Researcher: The target is a SpoVT-AbrB domain-containing protein from Erythrobacteraceae: MANHTITASSITVHGRGSLILPFKLRLENGDQIDISARPIFFEVDGVPIREQLLPDPADPLGLILTLERTQIITLGTAPCAFVFVDERRSQEDIYEVLWAGTINRSGYVGTPDEVAG

The starting antibody Fv, numbered sequentially along each chain, is: VH: EVQLQESGPSLVKPSQTLSLTCSVTGDSITRNFWSWIRKFPGNKLEYMGYILNDGSTNYHPSLKSRISITRDTSKNQHYLQLSSVTTEDTATYYCANMFYGYWGEGTLVTVSA VL: DIVLTQSPATLSVTPGDSVSLSCRASQSVGKNLHWYQQKSHESPRLLIKYASIRMSGIPSRFSGSGSGTDFTLSINSVETEDFGMYFCQQSYNGHKTFGGGTKLEIK

Backbone model:
């Protein structure tokens, strides 16, 4: 089922299918913050990926990132930096990075394409 | 508001090591990626490298044998070291976040006998 | 390394003129081409990312276009505050490089 692996600092994509990631933000006490109306973007350095997160139909307080197969295939095995950024205050030239790390596709390409399967 | 400030000596002798500090305020350095860029006389910009939130680094190949980028997360600072400098390393040095264009003010370092 | 060639090296104009600045890459960089402005005694300012996406707060008279190897920054009706250096920068495939710059100066 999982076509990706996430750690505190990385996303590894397995295969060539689309990527769907729920995104939530919580207070220190565990309470979920309503980010559903925030303009949150995912960006990758080194490939032309910039996507706005959209409402998650399964989570009224959260968002979901979707990357299409055509975007996933631009990723290589070498890690690229990514950011999730809240752009609510971008008109003030303020970009609030919520999470950052590295993203890559796994080095083995002999597996069937999950989208085709 | 994120602010970056470079600091360090403005004059370094040939063959010595150039050492600079980038102090970041308004964000934790573990929440972003931080780069060093230099601008030579004649307005030529050179990307030197960056440090990731996990401490790993990526360096321009021409500098790989001489460059070190490190950090101290408790001080919220990054450091540039460039060894075996020559007069060709004279430049204004910037620390920056390249995703959204946050740059320090820059610091001129002159390498002179 | 990917070489970015900017032309012209200097562009002398009167406020109100519209101008185009060119950046050519030695190999395709797709859309991974960004534009900076640097005025005297200031740090670089990011104007356009990914060839055509204007950063928030950047005036609408700035626009970018292109993909692959040929890129253009356009300034419609130059204002006095626009004079300075303009650099393109690519982020394709790990090792970022900058163009040599175009100086926009008052005629």
């Amino acid at each position: 089922m999982a076509n990706h692996t996430i750690t505190a600092s990385s996303i590894t994509v397995h295969g060539r299918g689309s990527l769907i990631l729920p995104f939530k933000l919580r207070l220190e006490n565990g309470d979920q913050i309503d980010i559903s109306a925030r303009p949150i973007f995912f960006e990758v350095d080194g490939v032309p990926i910039r996507e706005q997160l959209l409402p998650d139909p399964a989570d009224p307080l959260g968002l979901i990132l979707t990357l299409e197969r055509t975007q996933i295939i631009t990723l290589g095995t070498a890690p690229c930096a990514f950011v999730f950024v809240d752009e609510r205050r971008s008109q003030e030239d303020i970009y609030e990075v919520l999470w950052a790390g590295t993203i890559n596709r796994s080095g083995y390409v002999g597996t069937p394409d999950e989208v085709a399967g | 508001e994120v602010q970056l400030q470079e600091s360090g000596p403005s004059l370094v002798k040939p063959s010595q090591t150039l050492s600079l500090t980038c102090s970041v305020t308004g964000d934790s350095i573990t929440r972003n990626f931080w780069s060093w860029i230099r601008k030579f006389p004649g307005n030529k910009l050179e990307y030197m490298g960056y440090i990731l939130n996990d401490g790993s680094t990526n360096y321009h190949p021409s500098l790989k044998s001489r460059i070190s980028i490190t950090r101290d997360t408790s001080k919220n600072q990054h450091y540039l070291q460039l060894s075996s400098v020559t007069t060709e390393d004279t430049a204004t040095y910037y620390c920056a976040n390249m995703f959204y264009g946050y740059w320090g003010e820059g610091t001129l370092v002159t390498v002179s006998a | 390394d990917i070489v970015l060639t900017q032309s012209p090296a200097t562009l002398s104009v009167t406020p109100g003129d519209s101008v185009s600045l060119s950046c050519r890459a030695s190999q395709s960089v797709g859309k991974n081409l960004h534009w900076y402005q640097q005025k005297s005694h200031e740090s670089p300012r990011l104007l356009i990312k990914y060839a055509s996406i204007r950063m928030s707060g950047i005036p609408s008279r700035f626009s970018g276009s292109g993909s692959g190897t040929d890129f253009t920054l356009s300034i419609n009706s130059v204002e006095t505050e626009d004079f300075g250096m303009y650099f393109c920068q690519q982020s394709y495939n790990g090792h970022k490089t900058f163009g040599g710059g175009t100086k926009l100066e008052i005629k």

Modeller: Every structure and binding outcome here is computed rather than measured.

Researcher: Would VH N32M + VL Y50F make the binder better? VH Asn32 grazes the target's Val83, Val97 and Ala100, while VL Tyr50 hydrogen-bonds to its Val44 backbone and rests on Pro48.

Modeller: Probably not; it looks far worse, with no reliable pose. Losing the tyrosine hydroxyl or the polar asparagine could be responsible.

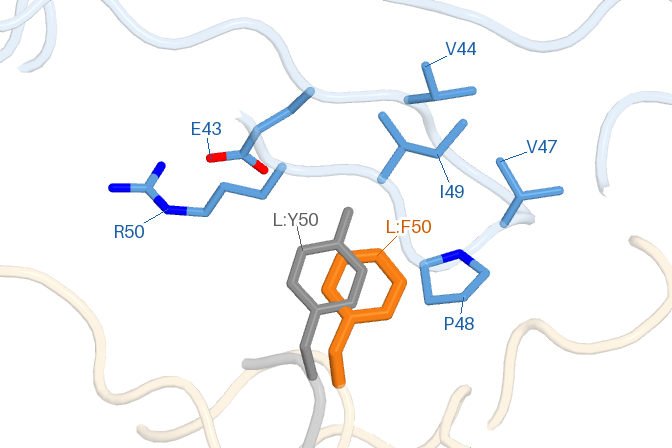
VL Y50F overlaid on the earlier pose near target Val44 and Pro48, with the old side chain gray, the new orange and target residues blue. Here and below, any dashes link polar atoms that lie close in one sampled model; some don't hold up in repeat predictions, and the text doesn't count them.

Researcher: VH Phe33 lies against target Ala81, Phe82, Val83, Ala100 and Gly101. Is VH F33L worse at binding than the baseline?

Modeller: No, it's predicted to be better and becomes the baseline. VH Leu33 keeps only Ala81, but new contacts form elsewhere with target Asp45, Val47 and Arg50. The smaller side chain may let the binder settle differently.

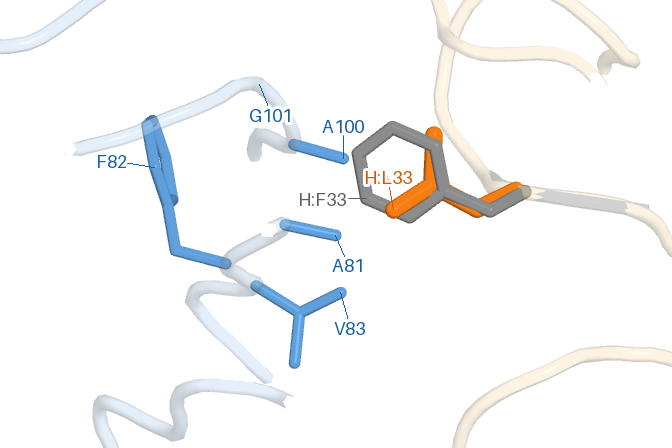
VH F33L beside target Ala81, Phe82 and Val83.

Researcher: Summarise the binding consequence of VH I29L + VL G30D. Neither original residue steadily touches the target.

Modeller: Enhanced binding is predicted, so both swaps carry forward. VL Asp30 meets target Pro48, and VH Asn32 now packs against Ala100 and hydrogen-bonds to the Phe82 and Gly101 backbones. VH Leu29 makes no steady contact, though it might reshape that loop. Neither swap can be credited alone.

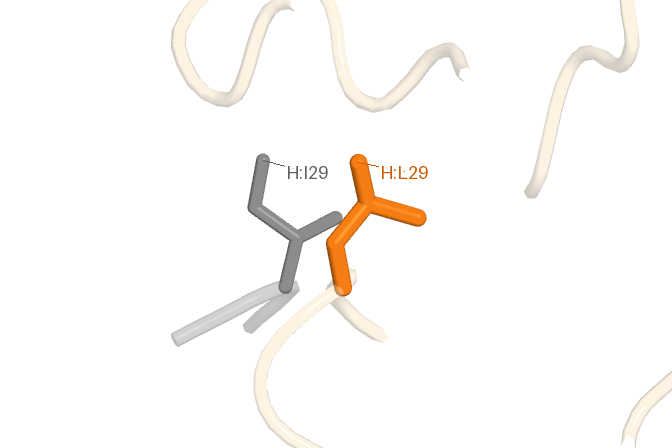
VH I29L, with no target residue close enough to draw.

Researcher: Is VH Y100Q + VL D30G likely to make the binder stickier? VH Tyr100 covers target Val85 and Tyr95, and VL Asp30 touches Pro48.

Modeller: No, likely far less sticky, and no dependable pose emerges. Earlier designs dock with VL Gly30, so I suspect polar glutamine suits that hydrophobic patch poorly.

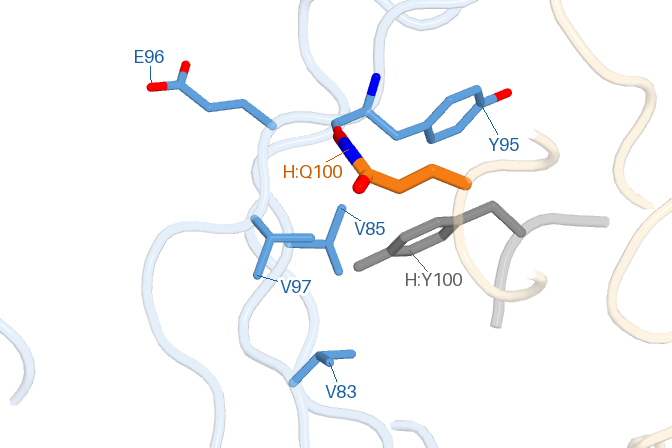
VH Y100Q near target Val85, Tyr95 and Val97.

Researcher: Does VH N53E + VL S56Y compromise recognition? VH Asn53 brushes target Ala100, and VL Ser56 hydrogen-bonds to Ser90 and Gln91.

Modeller: Yes, predicted recognition suffers. VH Glu53 finds no steady partner, while VL Tyr56 spreads over target Ser90 to Asp93 but loses the Ser90 hydrogen bond. That polar loop may prefer a small partner, though the glutamate could also be at fault.

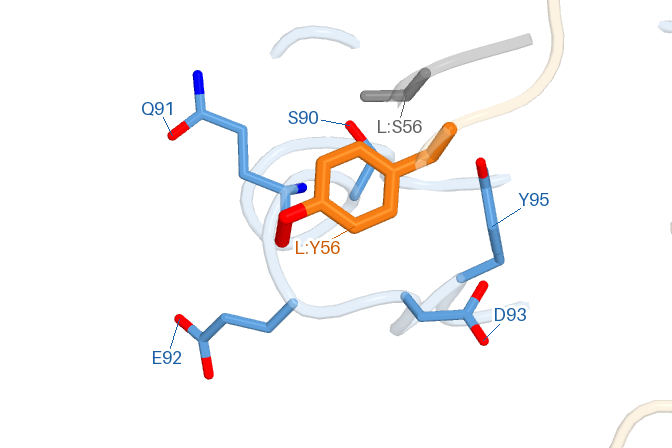
VL S56Y beside target Ser90, Gln91, Glu92 and Asp93.

Researcher: Does VL N32S + Y50W strengthen binding? VL Asn32 hydrogen-bonds to the target's Val47 backbone and touches Pro48. VL Tyr50 bonds to Glu43 and Val44 and lies against Pro48 and Arg50.

Modeller: Yes, predicted binding strengthens, making this the baseline. VL Ser32 makes only faint contact, while VL Trp50 spans target Glu43, Pro48, Ile49 and Arg50. VH Leu52 also gains Pro79 and Thr102. Broader ring packing may outweigh the lost hydrogen bonds.

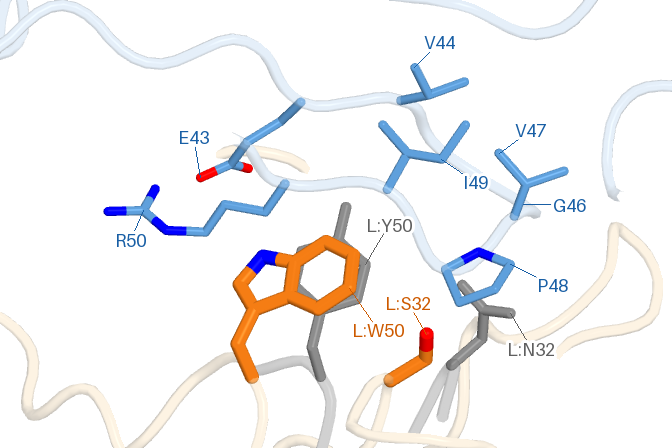
VL N32S + Y50W around target Glu43, Val47, Pro48, Ile49 and Arg50.

Researcher: Would VH N32I + S56F improve the binder? VH Asn32 bonds to the target's Phe82 and Gly101 backbones, and VH Ser56 skims Pro79.

Modeller: Probably not; it looks unchanged, so the baseline stays. VH Ile32 packs against target Ala81, Ala100 and Gly101, and VH Phe56 against Ala78 and Pro79. Hydrophobic contact may compensate for the missing hydrogen bonds.

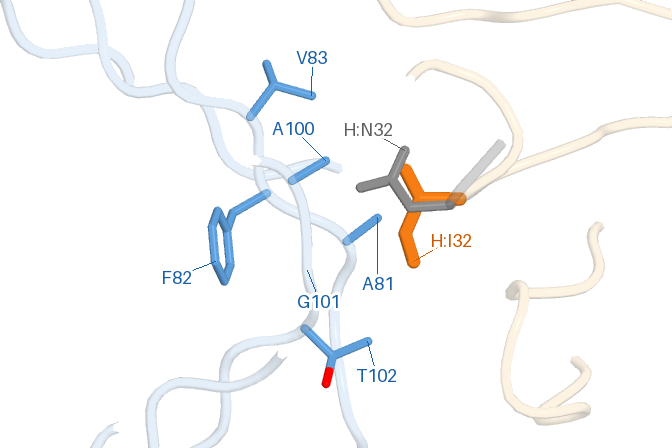
VH N32I among target Ala81, Phe82, Ala100 and Gly101.

Researcher: Is VL W50Y a worse binder than the baseline? The tryptophan covers target Glu43, Pro48, Ile49 and Arg50.

Modeller: Yes, it's predicted to be worse. VL Tyr50 regains its bonds to target Glu43 and Val44 but loses Ile49, and VH Leu52 loses Pro79 and Thr102. This lone swap supports the value of the larger ring.

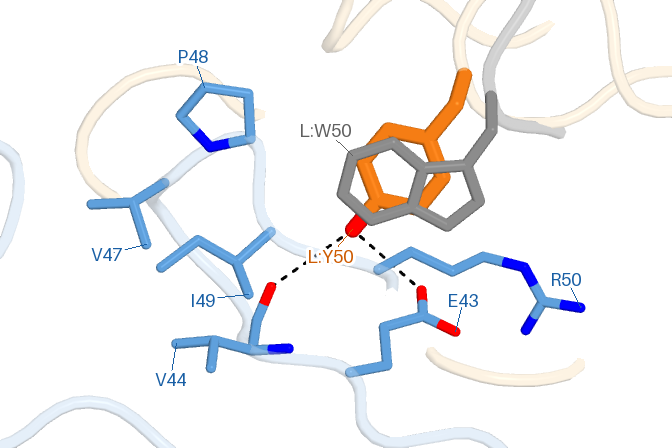
VL W50Y beside target Glu43, Val44, Pro48 and Ile49.

Researcher: Summarise what VH L33M + VL G94V does to binding. VH Leu33 contacts target Asp45 and Ala81, and VL Gly94 just reaches Gly46.

Modeller: Essentially unaltered binding is predicted. VH Met33 keeps both partners and VL Val94 stays peripheral, so methionine seems to do leucine's job.

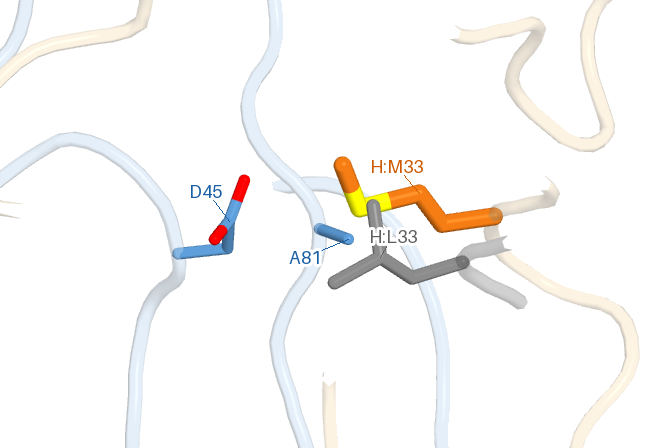
VH L33M beside target Asp45 and Ala81.

Researcher: Is VL K49T + S91N likely to be stickier? VL Lys49, in the framework, forms a salt bridge with target Glu43 near the like-charged Arg50. VL Ser91 grazes Gly46 and Val47.

Modeller: No, likely much less sticky, with no trustworthy pose. Losing the salt bridge is a plausible cause, but asparagine could also crowd the target loop.

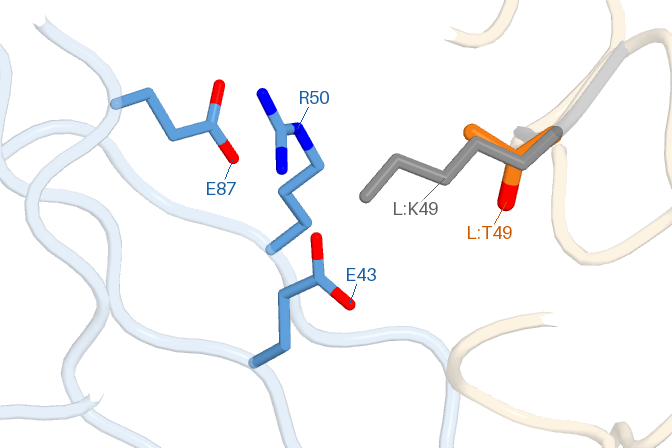
VL K49T overlaid on the earlier pose near target Glu43, Arg50 and Glu87.

Researcher: Does VH Y100L + VL G94A compromise recognition? VH Tyr100 now covers target Val85, Tyr95 and Val97, and VL Gly94 brushes Gly46.

Modeller: No, predicted recognition is about the same, and the baseline stands. VH Leu100 retains only Val97, and VL Ala94 adds little. Given the glutamine mutant, hydrophobicity may matter more here than a ring.

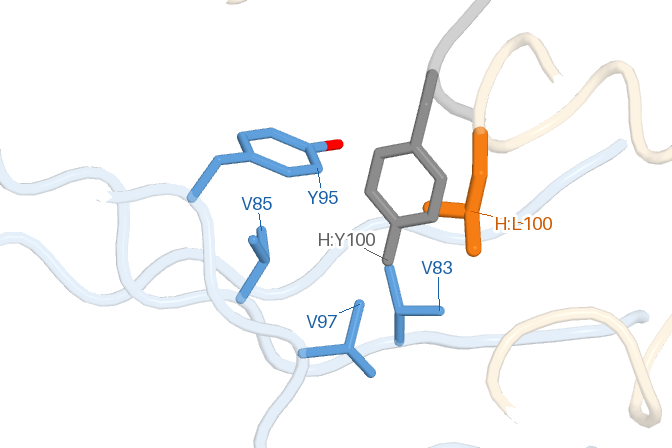
VH Y100L near target Val85, Tyr95 and Val97.

Researcher: Does VL K31F strengthen binding? The lysine has no steady target contact.

Modeller: No, modelled binding gets weaker. VL Phe31 reaches target Pro48, while VL Trp50 loses Pro48 and Ile49. The two rings apparently compete for one surface.

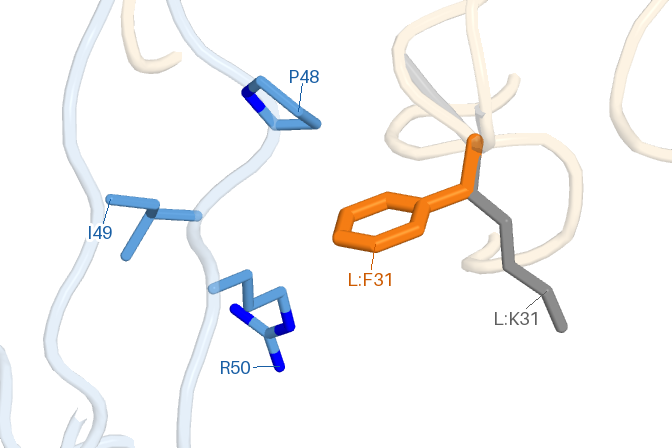
VL K31F near target Pro48, Ile49 and Arg50.

Researcher: Would VL W50Y + K96Y make the binder better? VL Trp50 lies over target Glu43 and Pro48 to Arg50, and VL Lys96 forms a salt bridge with Asp45.

Modeller: Probably not; it looks far worse and yields no convincing pose. VL W50Y alone still docks, so losing the salt bridge or adding bulk there probably does further harm.

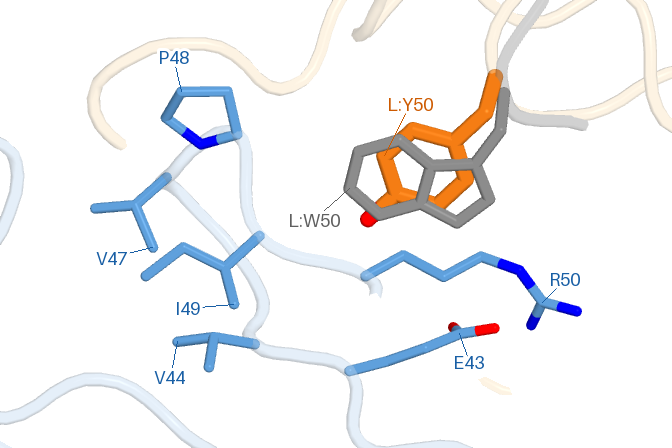
VL W50Y overlaid on the earlier pose near target Glu43, Pro48 and Ile49.

Researcher: Is VH T30S + L52K worse than the baseline? VH Thr30 touches target Val97, and VH Leu52 nestles against Pro79, Cys80, Ala81 and Thr102.

Modeller: Yes, it's predicted to be far worse, with no settled pose. A charge on that largely nonpolar patch seems costly, although losing threonine's methyl may contribute.

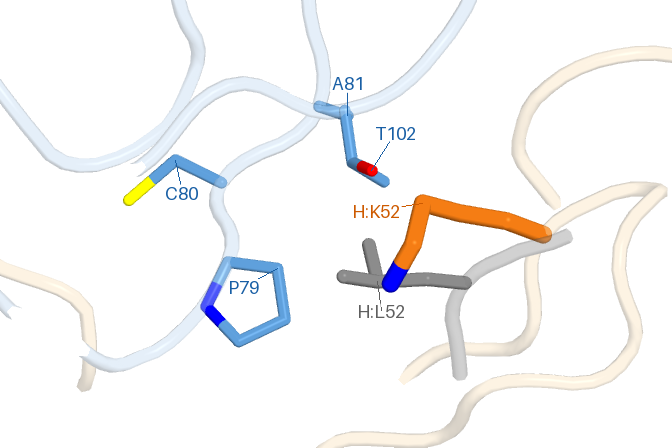
VH L52K beside target Pro79, Cys80, Ala81 and Thr102.

Researcher: Summarise the effect of VL S52D, where the serine has no steady target partner.

Modeller: Predicted binding is about the same. The aspartate finds no partner either, which probably explains it.

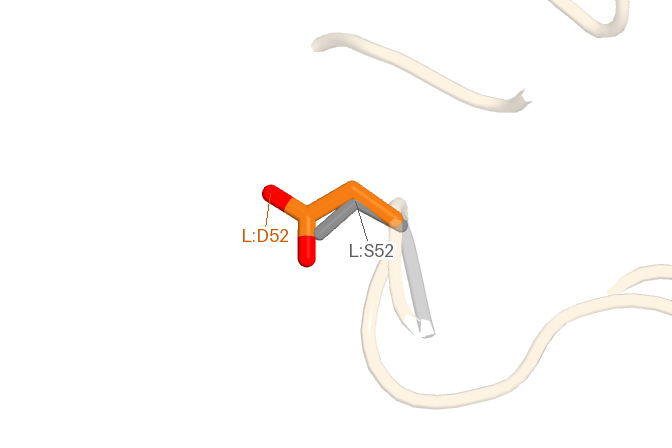
VL S52D, with no target residue within drawing range.

Researcher: Is VL S32Y + S91W likely to make the binder stickier? Both serines lightly touch the target's Gly46 to Pro48 stretch.

Modeller: No, likely far less sticky, and the pose is unreliable. Two large rings may leave that loop too little room.

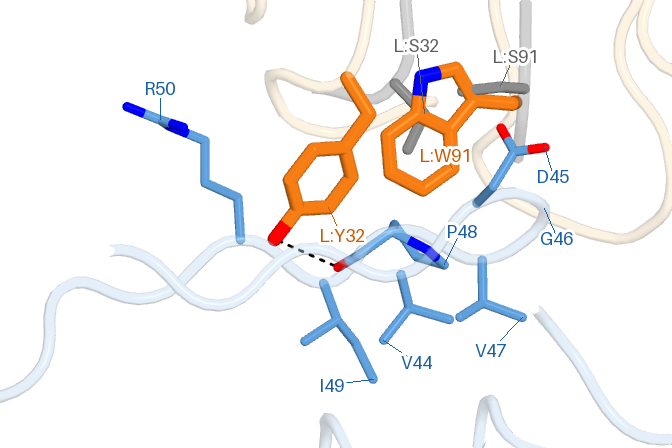
VL S32Y + S91W around target Gly46, Val47 and Pro48.

Researcher: Does VH S56F alone compromise recognition? The serine skims target Pro79.

Modeller: Yes, predicted recognition is poorer. VH Phe56 packs against target Pro79 and Thr102, but VH Asn32 loses both backbone hydrogen bonds. The ring may shift the pose, which VH Ile32, not needing those bonds, perhaps tolerates in the earlier pairing.

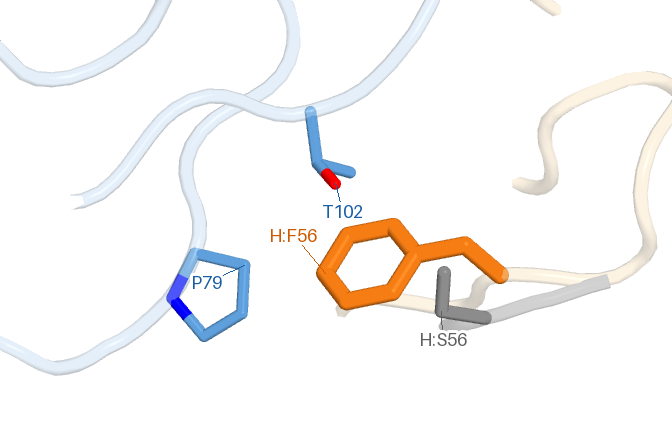
VH S56F near target Pro79 and Thr102, with the old binder overlaid on the new pose.

Researcher: Which design is best overall?

Modeller: The one carrying VH I29L + F33L and VL G30D + N32S + Y50W, predicted to bind far better than the start: VH: EVQLQESGPSLVKPSQTLSLTCSVTGDSLTRNLWSWIRKFPGNKLEYMGYILNDGSTNYHPSLKSRISITRDTSKNQHYLQLSSVTTEDTATYYCANMFYGYWGEGTLVTVSA VL: DIVLTQSPATLSVTPGDSVSLSCRASQSVDKSLHWYQQKSHESPRLLIKWASIRMSGIPSRFSGSGSGTDFTLSINSVETEDFGMYFCQQSYNGHKTFGGGTKLEIK

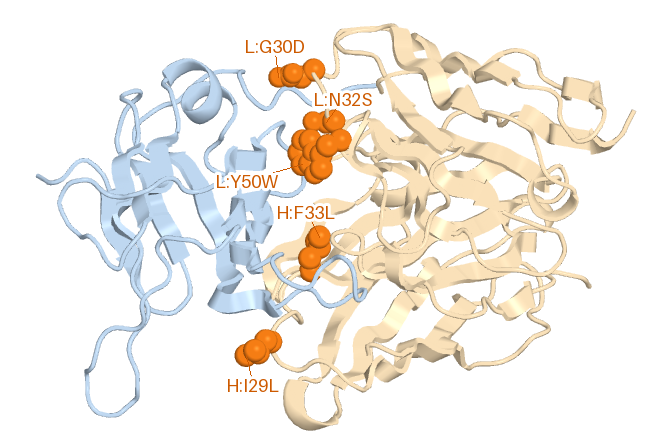
The final complex, with the target pale blue, the binder pale orange and the changed side chains as orange spheres.

Researcher: What does this target want from a binder?

Modeller: The predictions favor hydrophobic side chains along its strands: leucine or methionine at VH 33 against Ala81, VH Leu52 by Pro79 and Thr102, and tyrosine or leucine at VH 100 by Val97. VH Phe99, never swapped, bridges Glu43 to Asp45 and Ala81 to Val83, while VH Asn32 bonds to the target backbone.

They also favor VL Trp50 over the target's Pro48 and Ile49. Paired swaps suggest keeping VL Lys49 and Lys96 opposite Glu43 and Asp45, and VL Ser56 against the Ser90 loop.

They disfavor a ring at VL 31, or at VH 56 alongside VH Asn32. Less certainly, they argue against bulk at VL 32 and 91, and polar or charged replacements at VH 52 and 100.